Tuning a minibinder against an aspartate kinase

The starting design is a 64-residue minibinder with three helices and a closing loop, set against aspartate kinase from Candidatus Marinimicrobia. All structures here are computed, and every statement about binding rests on a prediction for the interface, not a measurement.

Target sequence: MKERVGGILIEEELMFILLLSGRDEPDWAGAILSKFAAQGLGVNFISETPDANGGANMSVAVKLEDEYSLQAALDEIQELYGNIIIRKIHPTCLITVYGPHFKERQGLAARAFRTLGLHGINILGISTSISSITCVLHQNQLANAQAALREVFELP

Starting binder: SKEDAALKALDKAEAVVDDPGASKEEKQMALIEAFSKVYDTEDEKLEKRLKGLYKKAGLYDWNN

A model of the two together, with the target as the first chain:
Amino acid sequence: MKERVGGILIEEELMFILLLSGRDEPDWAGAILSKFAAQGLGVNFISETPDANGGANMSVAVKLEDEYSLQAALDEIQELYGNIIIRKIHPTCLITVYGPHFKERQGLAARAFRTLGLHGINILGISTSISSITCVLHQNQLANAQAALREVFELP
Amino acid sequence: SKEDAALKALDKAEAVVDDPGASKEEKQMALIEAFSKVYDTEDEKLEKRLKGLYKKAGLYDWNN
């Protein structure tokens, strides 16, 4: 039985940036994002989690419209956090399912992610809200991911 | 009320769908908002109107 959702939105041609082994302190995320903002870069996706060594990992997705501005921000971040490891993945995409209340519909998000996994889709990042789920994917898996999600979701 | 919020969202979505200058994404976001409000009402008449707006926008399946 497919679940009704309000829409599925896709954003392509993104740079997915991993900022690894940062410090887990109150202001590091703000400091990092301030460097992106100072270069006029909008962040399409952000996630942060502690690492096993008392630090933190952050991942962000940005539209790569100005490589010089992105590199300037990353250079400042590297200078500020000398031990940080920066990895870039491109091209990537975001796929966002805007649905019913995902928190109120227990297991719906899990069913979506499981279906993506069964189709061999490598999920690079996940974000959820009350009414949406967002996945970061390699762009070459976008068509397969859309096909997989059609098994779970339908439009009104 | 839930019904008042849904009607407001449907009116707004219809205006966006009918706007020849609105992008596909703008229409999608307006319809998503209307879907959220209509869903909460469980009102079949409002759901039928919403479905009509998706069809008018060309957004009634994955291939449009």

The binder's second helix lays Gln28, Met29, Ile32 and Phe35 along the target's Arg4 to Leu9 stretch and neighbouring Tyr98 and Pro100. From the third helix, Glu47 pairs with the target's Arg4, while Lys51 and Tyr54 rest on its Pro156. Trp62, in the binder's loop, meets the target's Ile8, Leu149, Arg150 and Phe153. Each step makes replacements in the binder and is compared with the current lead, the best design so far.

Q: What do D40K and K51Q do together?

A: The variant scores about level with the starting design and is not kept. Lys40 gives up the hydrogen bond from Asp40 to the target's His101, while Gln51 rests on the target's Pro156 as the lysine did. That hydrogen bond appears dispensable.

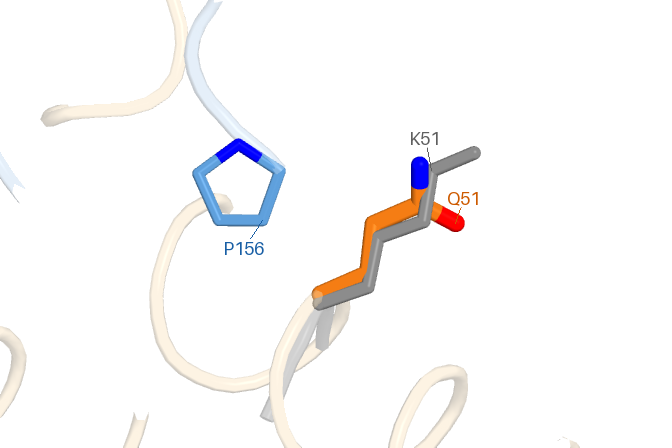
K51Q beside the target's Pro156, with the old side chain gray, the new one orange and target residues blue. Each close-up shows one of several predicted models, with close polar atoms joined by dashes; the text counts only contacts that most of the models share.

Q: How about E25D with L59I?

A: Predicted binding hardly moves, so the lead stays. Neither residue at position 25 holds a steady contact, and Ile59 only grazes the target's Leu155, like the leucine before it. The binder's Trp62 trades the target's Phe153 for Gln146.

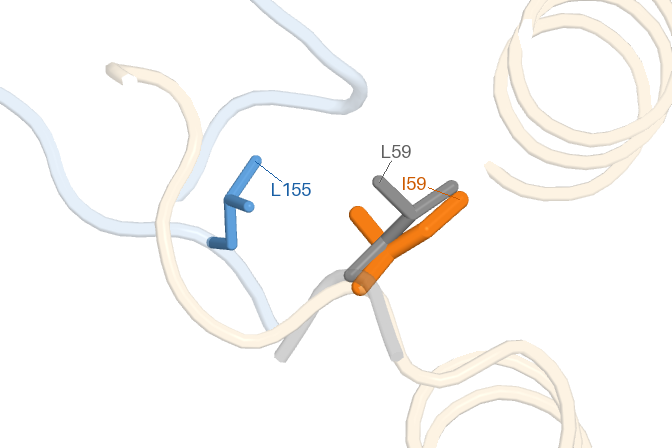
L59I next to the target's Leu155.

Q: What happens when K51Q is paired with Y54E?

A: The pair scores far below the lead, and no reliable binding pose emerges. Tyr54 had covered the target's Gly6 and Pro156 and hydrogen-bonded to the Gly6 backbone. Since K51Q was tolerated in the first step, the likelier cause is trading that ring for a short, charged glutamate.

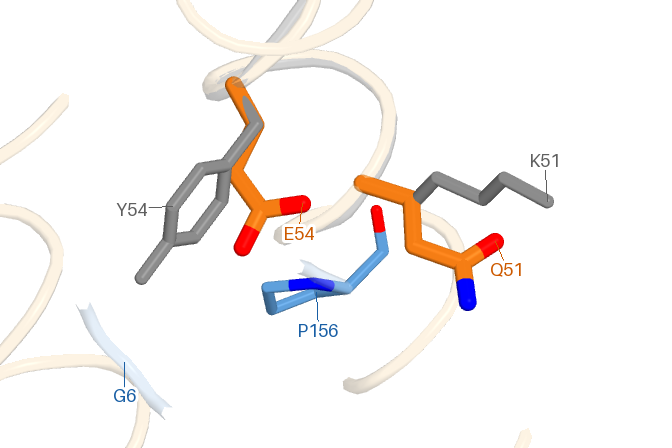
Y54E and K51Q laid onto the earlier design's pose, by the target's Gly6 and Pro156.

Q: What is the effect of I32V?

A: It is predicted to bind more weakly and is dropped. Ile32 lies against the target's Gly6, Gly7 and Tyr98, and valine, one carbon smaller, loses Gly7. Glycines have no side chain to offer, so the binder probably has to supply the reach.

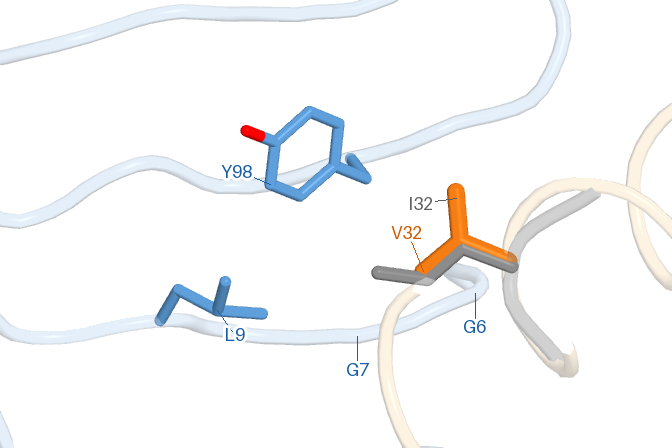
I32V with the target's Gly6, Gly7, Leu9 and Tyr98.

Q: Does N63R change anything?

A: The prediction is essentially unchanged, as is the lead. Asn63, in the binder's loop, brushes the target's Arg150, and arginine puts a like charge near it. The binder's Trp62 also picks up the target's Gln146, with no net benefit.

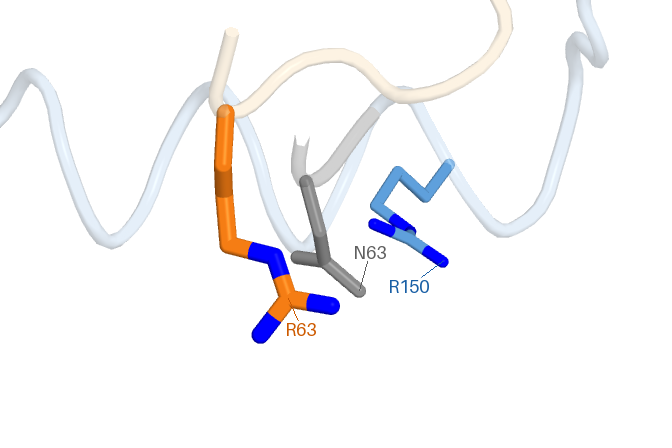
N63R near the target's Arg150.

Q: What comes of S36R?

A: This variant is predicted to bind more tightly and becomes the current lead. Ser36, on the second helix, had no lasting contact. Arginine hydrogen-bonds to the target's backbone at Gly99 and Ser131, and to the Ser131 side chain. Its length and hydrogen-bond donors seem to suit polar groups that serine cannot reach.

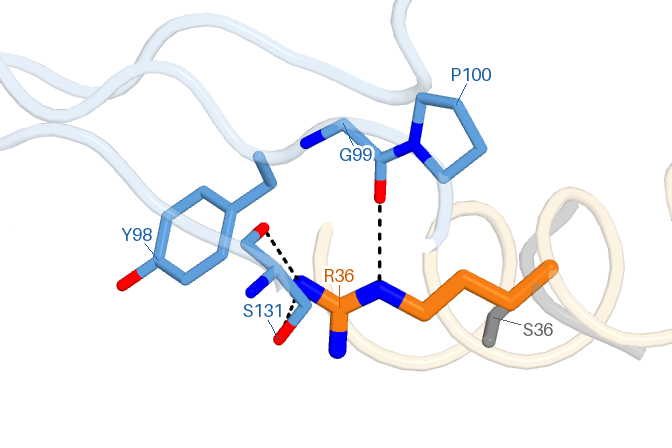
S36R among the target's Tyr98, Gly99, Pro100 and Ser131.

Q: How does K45D fare?

A: It scores on a par with the new lead and is left behind. Position 45, on the third helix, does not engage the target with either charge.

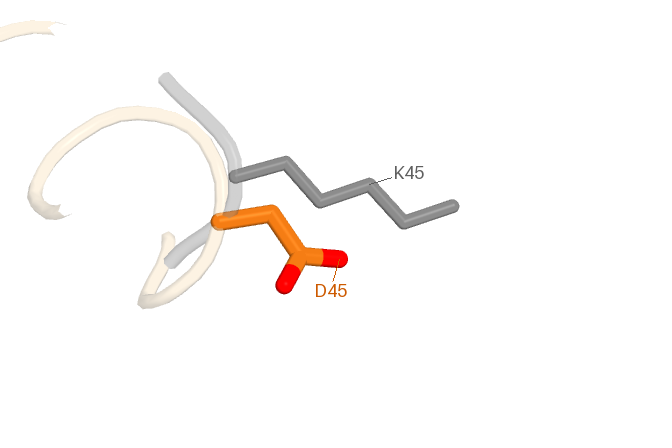
K45D, with no target residue close enough to draw.

Q: What about E3Y together with A15K?

A: Again, predicted binding is much the same, and neither is adopted. Both sit on the first helix, out of steady contact with the target before and after.

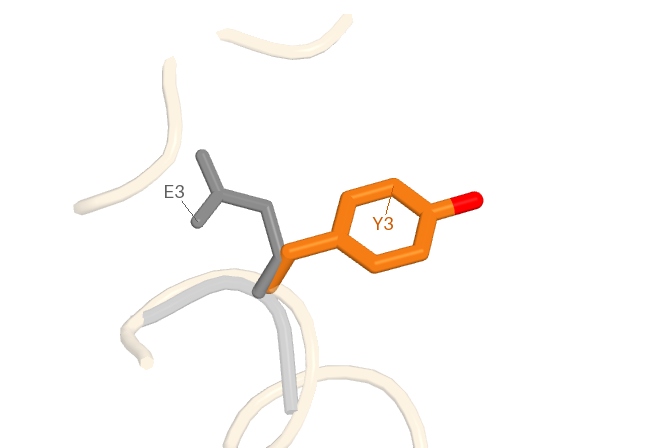
E3Y, with no target residue in drawing range.

Q: And A15K alone?

A: It also scores level with the lead, which stands. Lysine here finds no more of the target than alanine does.

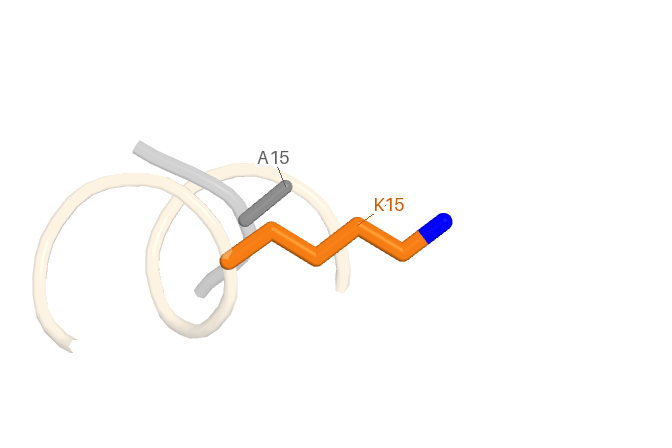
A15K, with no target residue near enough to show.

Q: What follows from I32Y plus Y39M?

A: Predicted binding is far weaker, with no dependable pose, and the lead holds. Tyrosine may be too bulky where Ile32 meets the target's Gly6, Gly7 and Tyr98. Methionine also removes the Tyr39 ring, which lay on the target's Pro100, and its hydrogen bond to Arg105. Either replacement could be responsible.

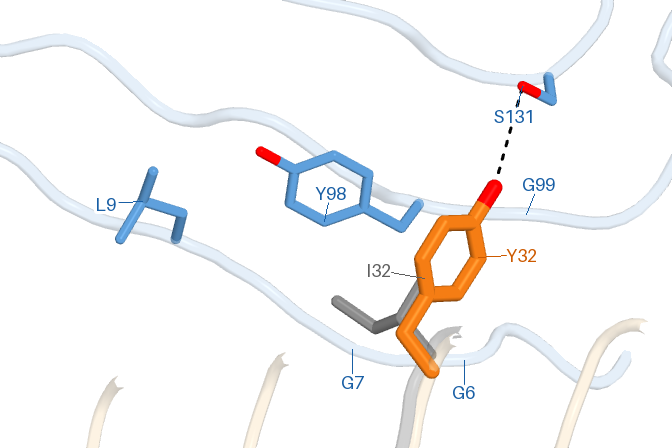
I32Y with the target's Gly6, Gly7, Leu9, Tyr98, Gly99 and Ser131.

Q: What does F35H do?

A: It falls far below the lead, and the model cannot place the binder with confidence. Phe35 sits in the middle of the interface, against the target's Arg4, Val5, Gly6, Gly99, Pro100 and Pro156. Histidine is smaller and more polar, probably a poor match for this largely nonpolar patch.

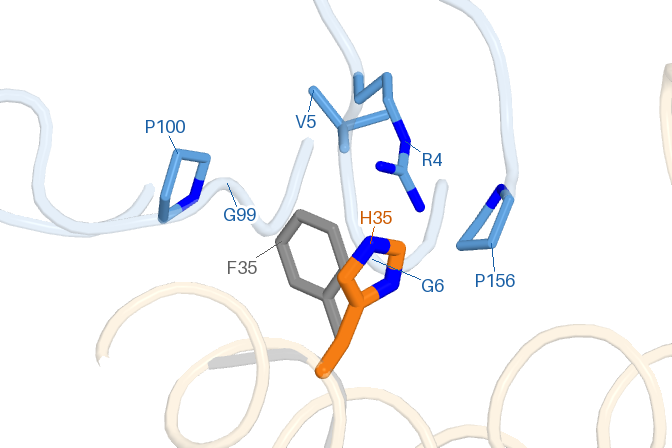
F35H laid onto the earlier design's pose, amid the target's Arg4, Val5, Gly6, Pro100 and Pro156.

Q: And F35I, at the same position?

A: This too is predicted to bind much more weakly, without a trustworthy pose. Isoleucine is nonpolar but branched and shorter, which suggests that the patch needs the shape of the flat ring as well as its greasiness.

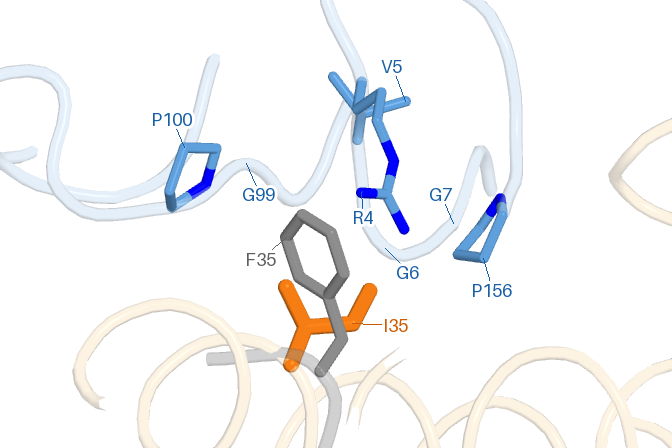
F35I laid onto the earlier design's pose, amid the target's Arg4 to Gly7, Pro100 and Pro156.

Q: How do F35K and D40H behave together?

A: They score far below the lead, again with no settled pose. By now Asp40 only skims the target's His101, whereas lysine brings a charge to the patch Phe35 filled. The earlier replacements at both positions make F35K the likelier cause, though it is not tested alone.

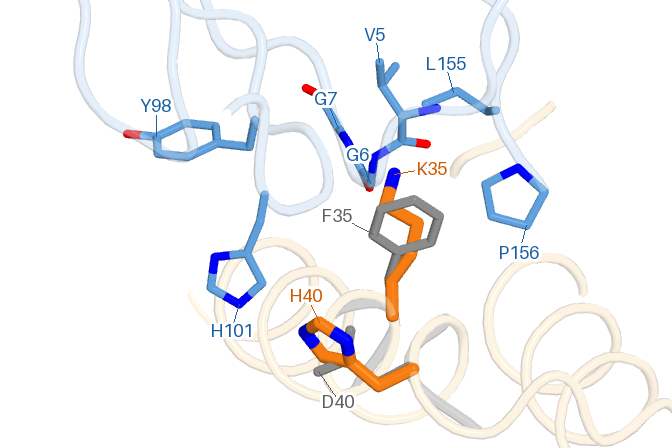
F35K and D40H laid onto the earlier design's pose, near the target's Val5, Gly6, Tyr98, His101 and Pro156.

Q: What happens with A15K and L59V?

A: The pair is predicted to bind far more tightly, and both join S36R in the current lead. Lys15 still has no steady contact, and Val59 loses leucine's faint touch on the target's Leu155. The gain appears next door: the binder's Tyr60 now lies against the target's Gly7 and Ile8 and hydrogen-bonds to the Ile8 backbone. A15K alone made no difference, which points to L59V. Perhaps the smaller valine lets the loop settle in a way that leucine and isoleucine do not.

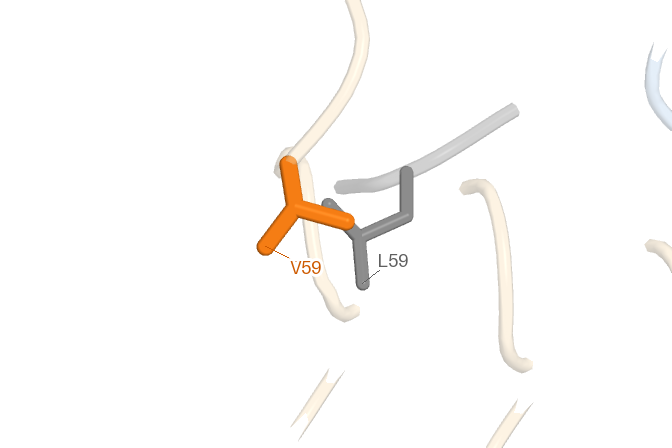
L59V, with no target residue close enough to draw.

Q: Where does F35Y land?

A: Far below the new lead in predicted binding. Tyrosine keeps the ring's contacts and adds a hydrogen bond to the backbone of the target's Arg4, but the binder's Asp61 loses the salt bridge it makes to the target's Arg150 in the lead. The local contacts do not explain so large a drop; accommodating the hydroxyl may shift the binder.

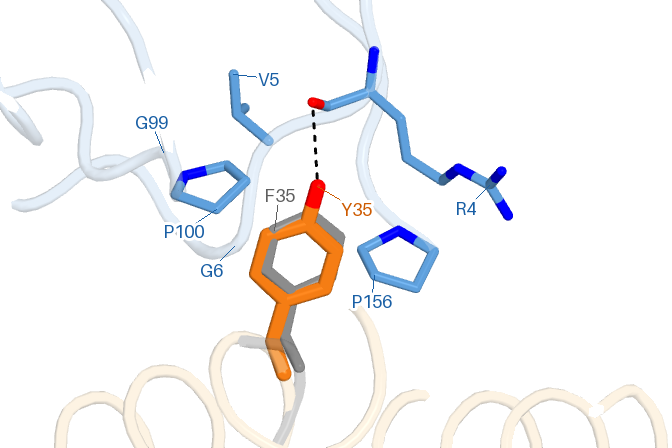
F35Y with the target's Arg4, Val5, Gly6, Gly99, Pro100 and Pro156.

Q: What is the result of R36P?

A: Much weaker binding is predicted, so arginine stays. Proline touches the target's Pro100 but forfeits the hydrogen bonds to Gly99 and Ser131, and it may distort the helix. The binder's Asp40 regains its bond to the target's His101, while Leu50 leaves the target's Pro156 and Asp61 parts from its Arg150.

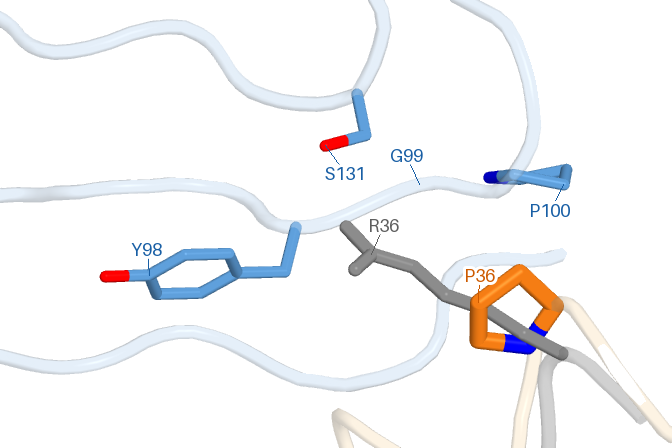
R36P with the target's Tyr98, Gly99, Pro100 and Ser131.

Q: What do E25T and F35R do?

A: The variant scores far below the lead and has no convincing pose. Glu25 only brushes the target's Leu9, so suspicion falls on F35R, which would put a positive charge on the nonpolar patch beside the target's Arg4. This pairing cannot separate the two.

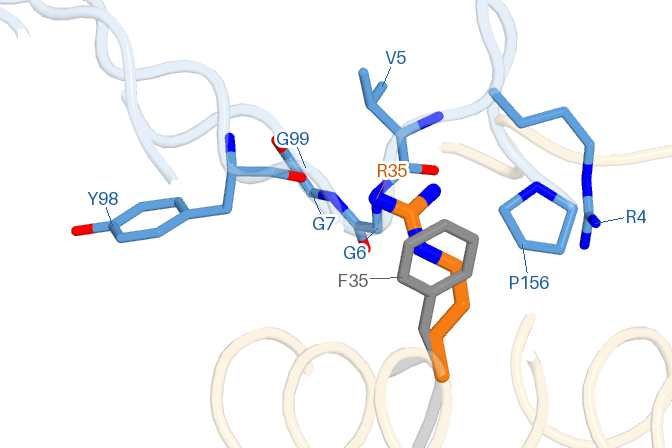
F35R laid onto the earlier design's pose, near the target's Arg4 to Gly7, Tyr98 and Pro156.

The best design carries A15K, S36R and L59V. It is predicted to bind far more tightly than the start, with a confidently modelled interface.

Final binder: SKEDAALKALDKAEKVVDDPGASKEEKQMALIEAFRKVYDTEDEKLEKRLKGLYKKAGVYDWNN

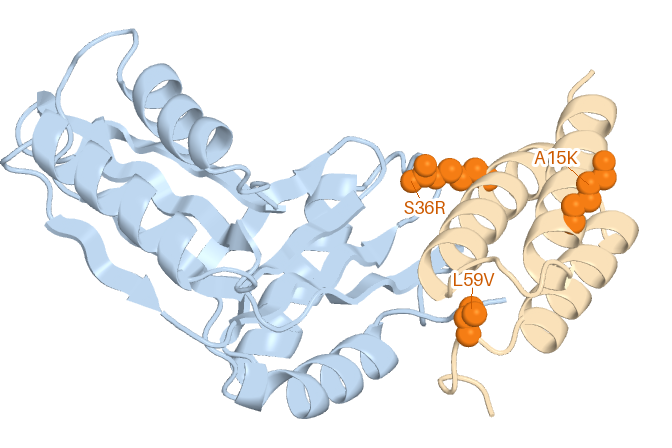
The final complex, with the target pale blue, the binder pale orange and the side chains that differ from the start as orange spheres.

The predictions favor a binder that covers the target's glycine-rich strand and nearby prolines with closely fitted side chains. That means phenylalanine at binder position 35, isoleucine at 32 and, probably, tyrosine at 54. Arginine at 36 adds hydrogen bonds to the target's Gly99 and Ser131. In the binder's loop, valine at 59 accompanies an arrangement in which Tyr60 and Trp62 lie against the target's Ile8 and Leu155, Asp61 pairs with its Arg150, and Asn63 bonds to its Leu155 backbone.

They disfavor every alternative tried at 35, even tyrosine, along with valine at 32 and proline at 36. Glutamate at 54, and tyrosine at 32 with methionine at 39, are also best avoided, though each was seen only in combination. Replacements at binder positions 3, 15 and 45, away from the target, seem to matter little.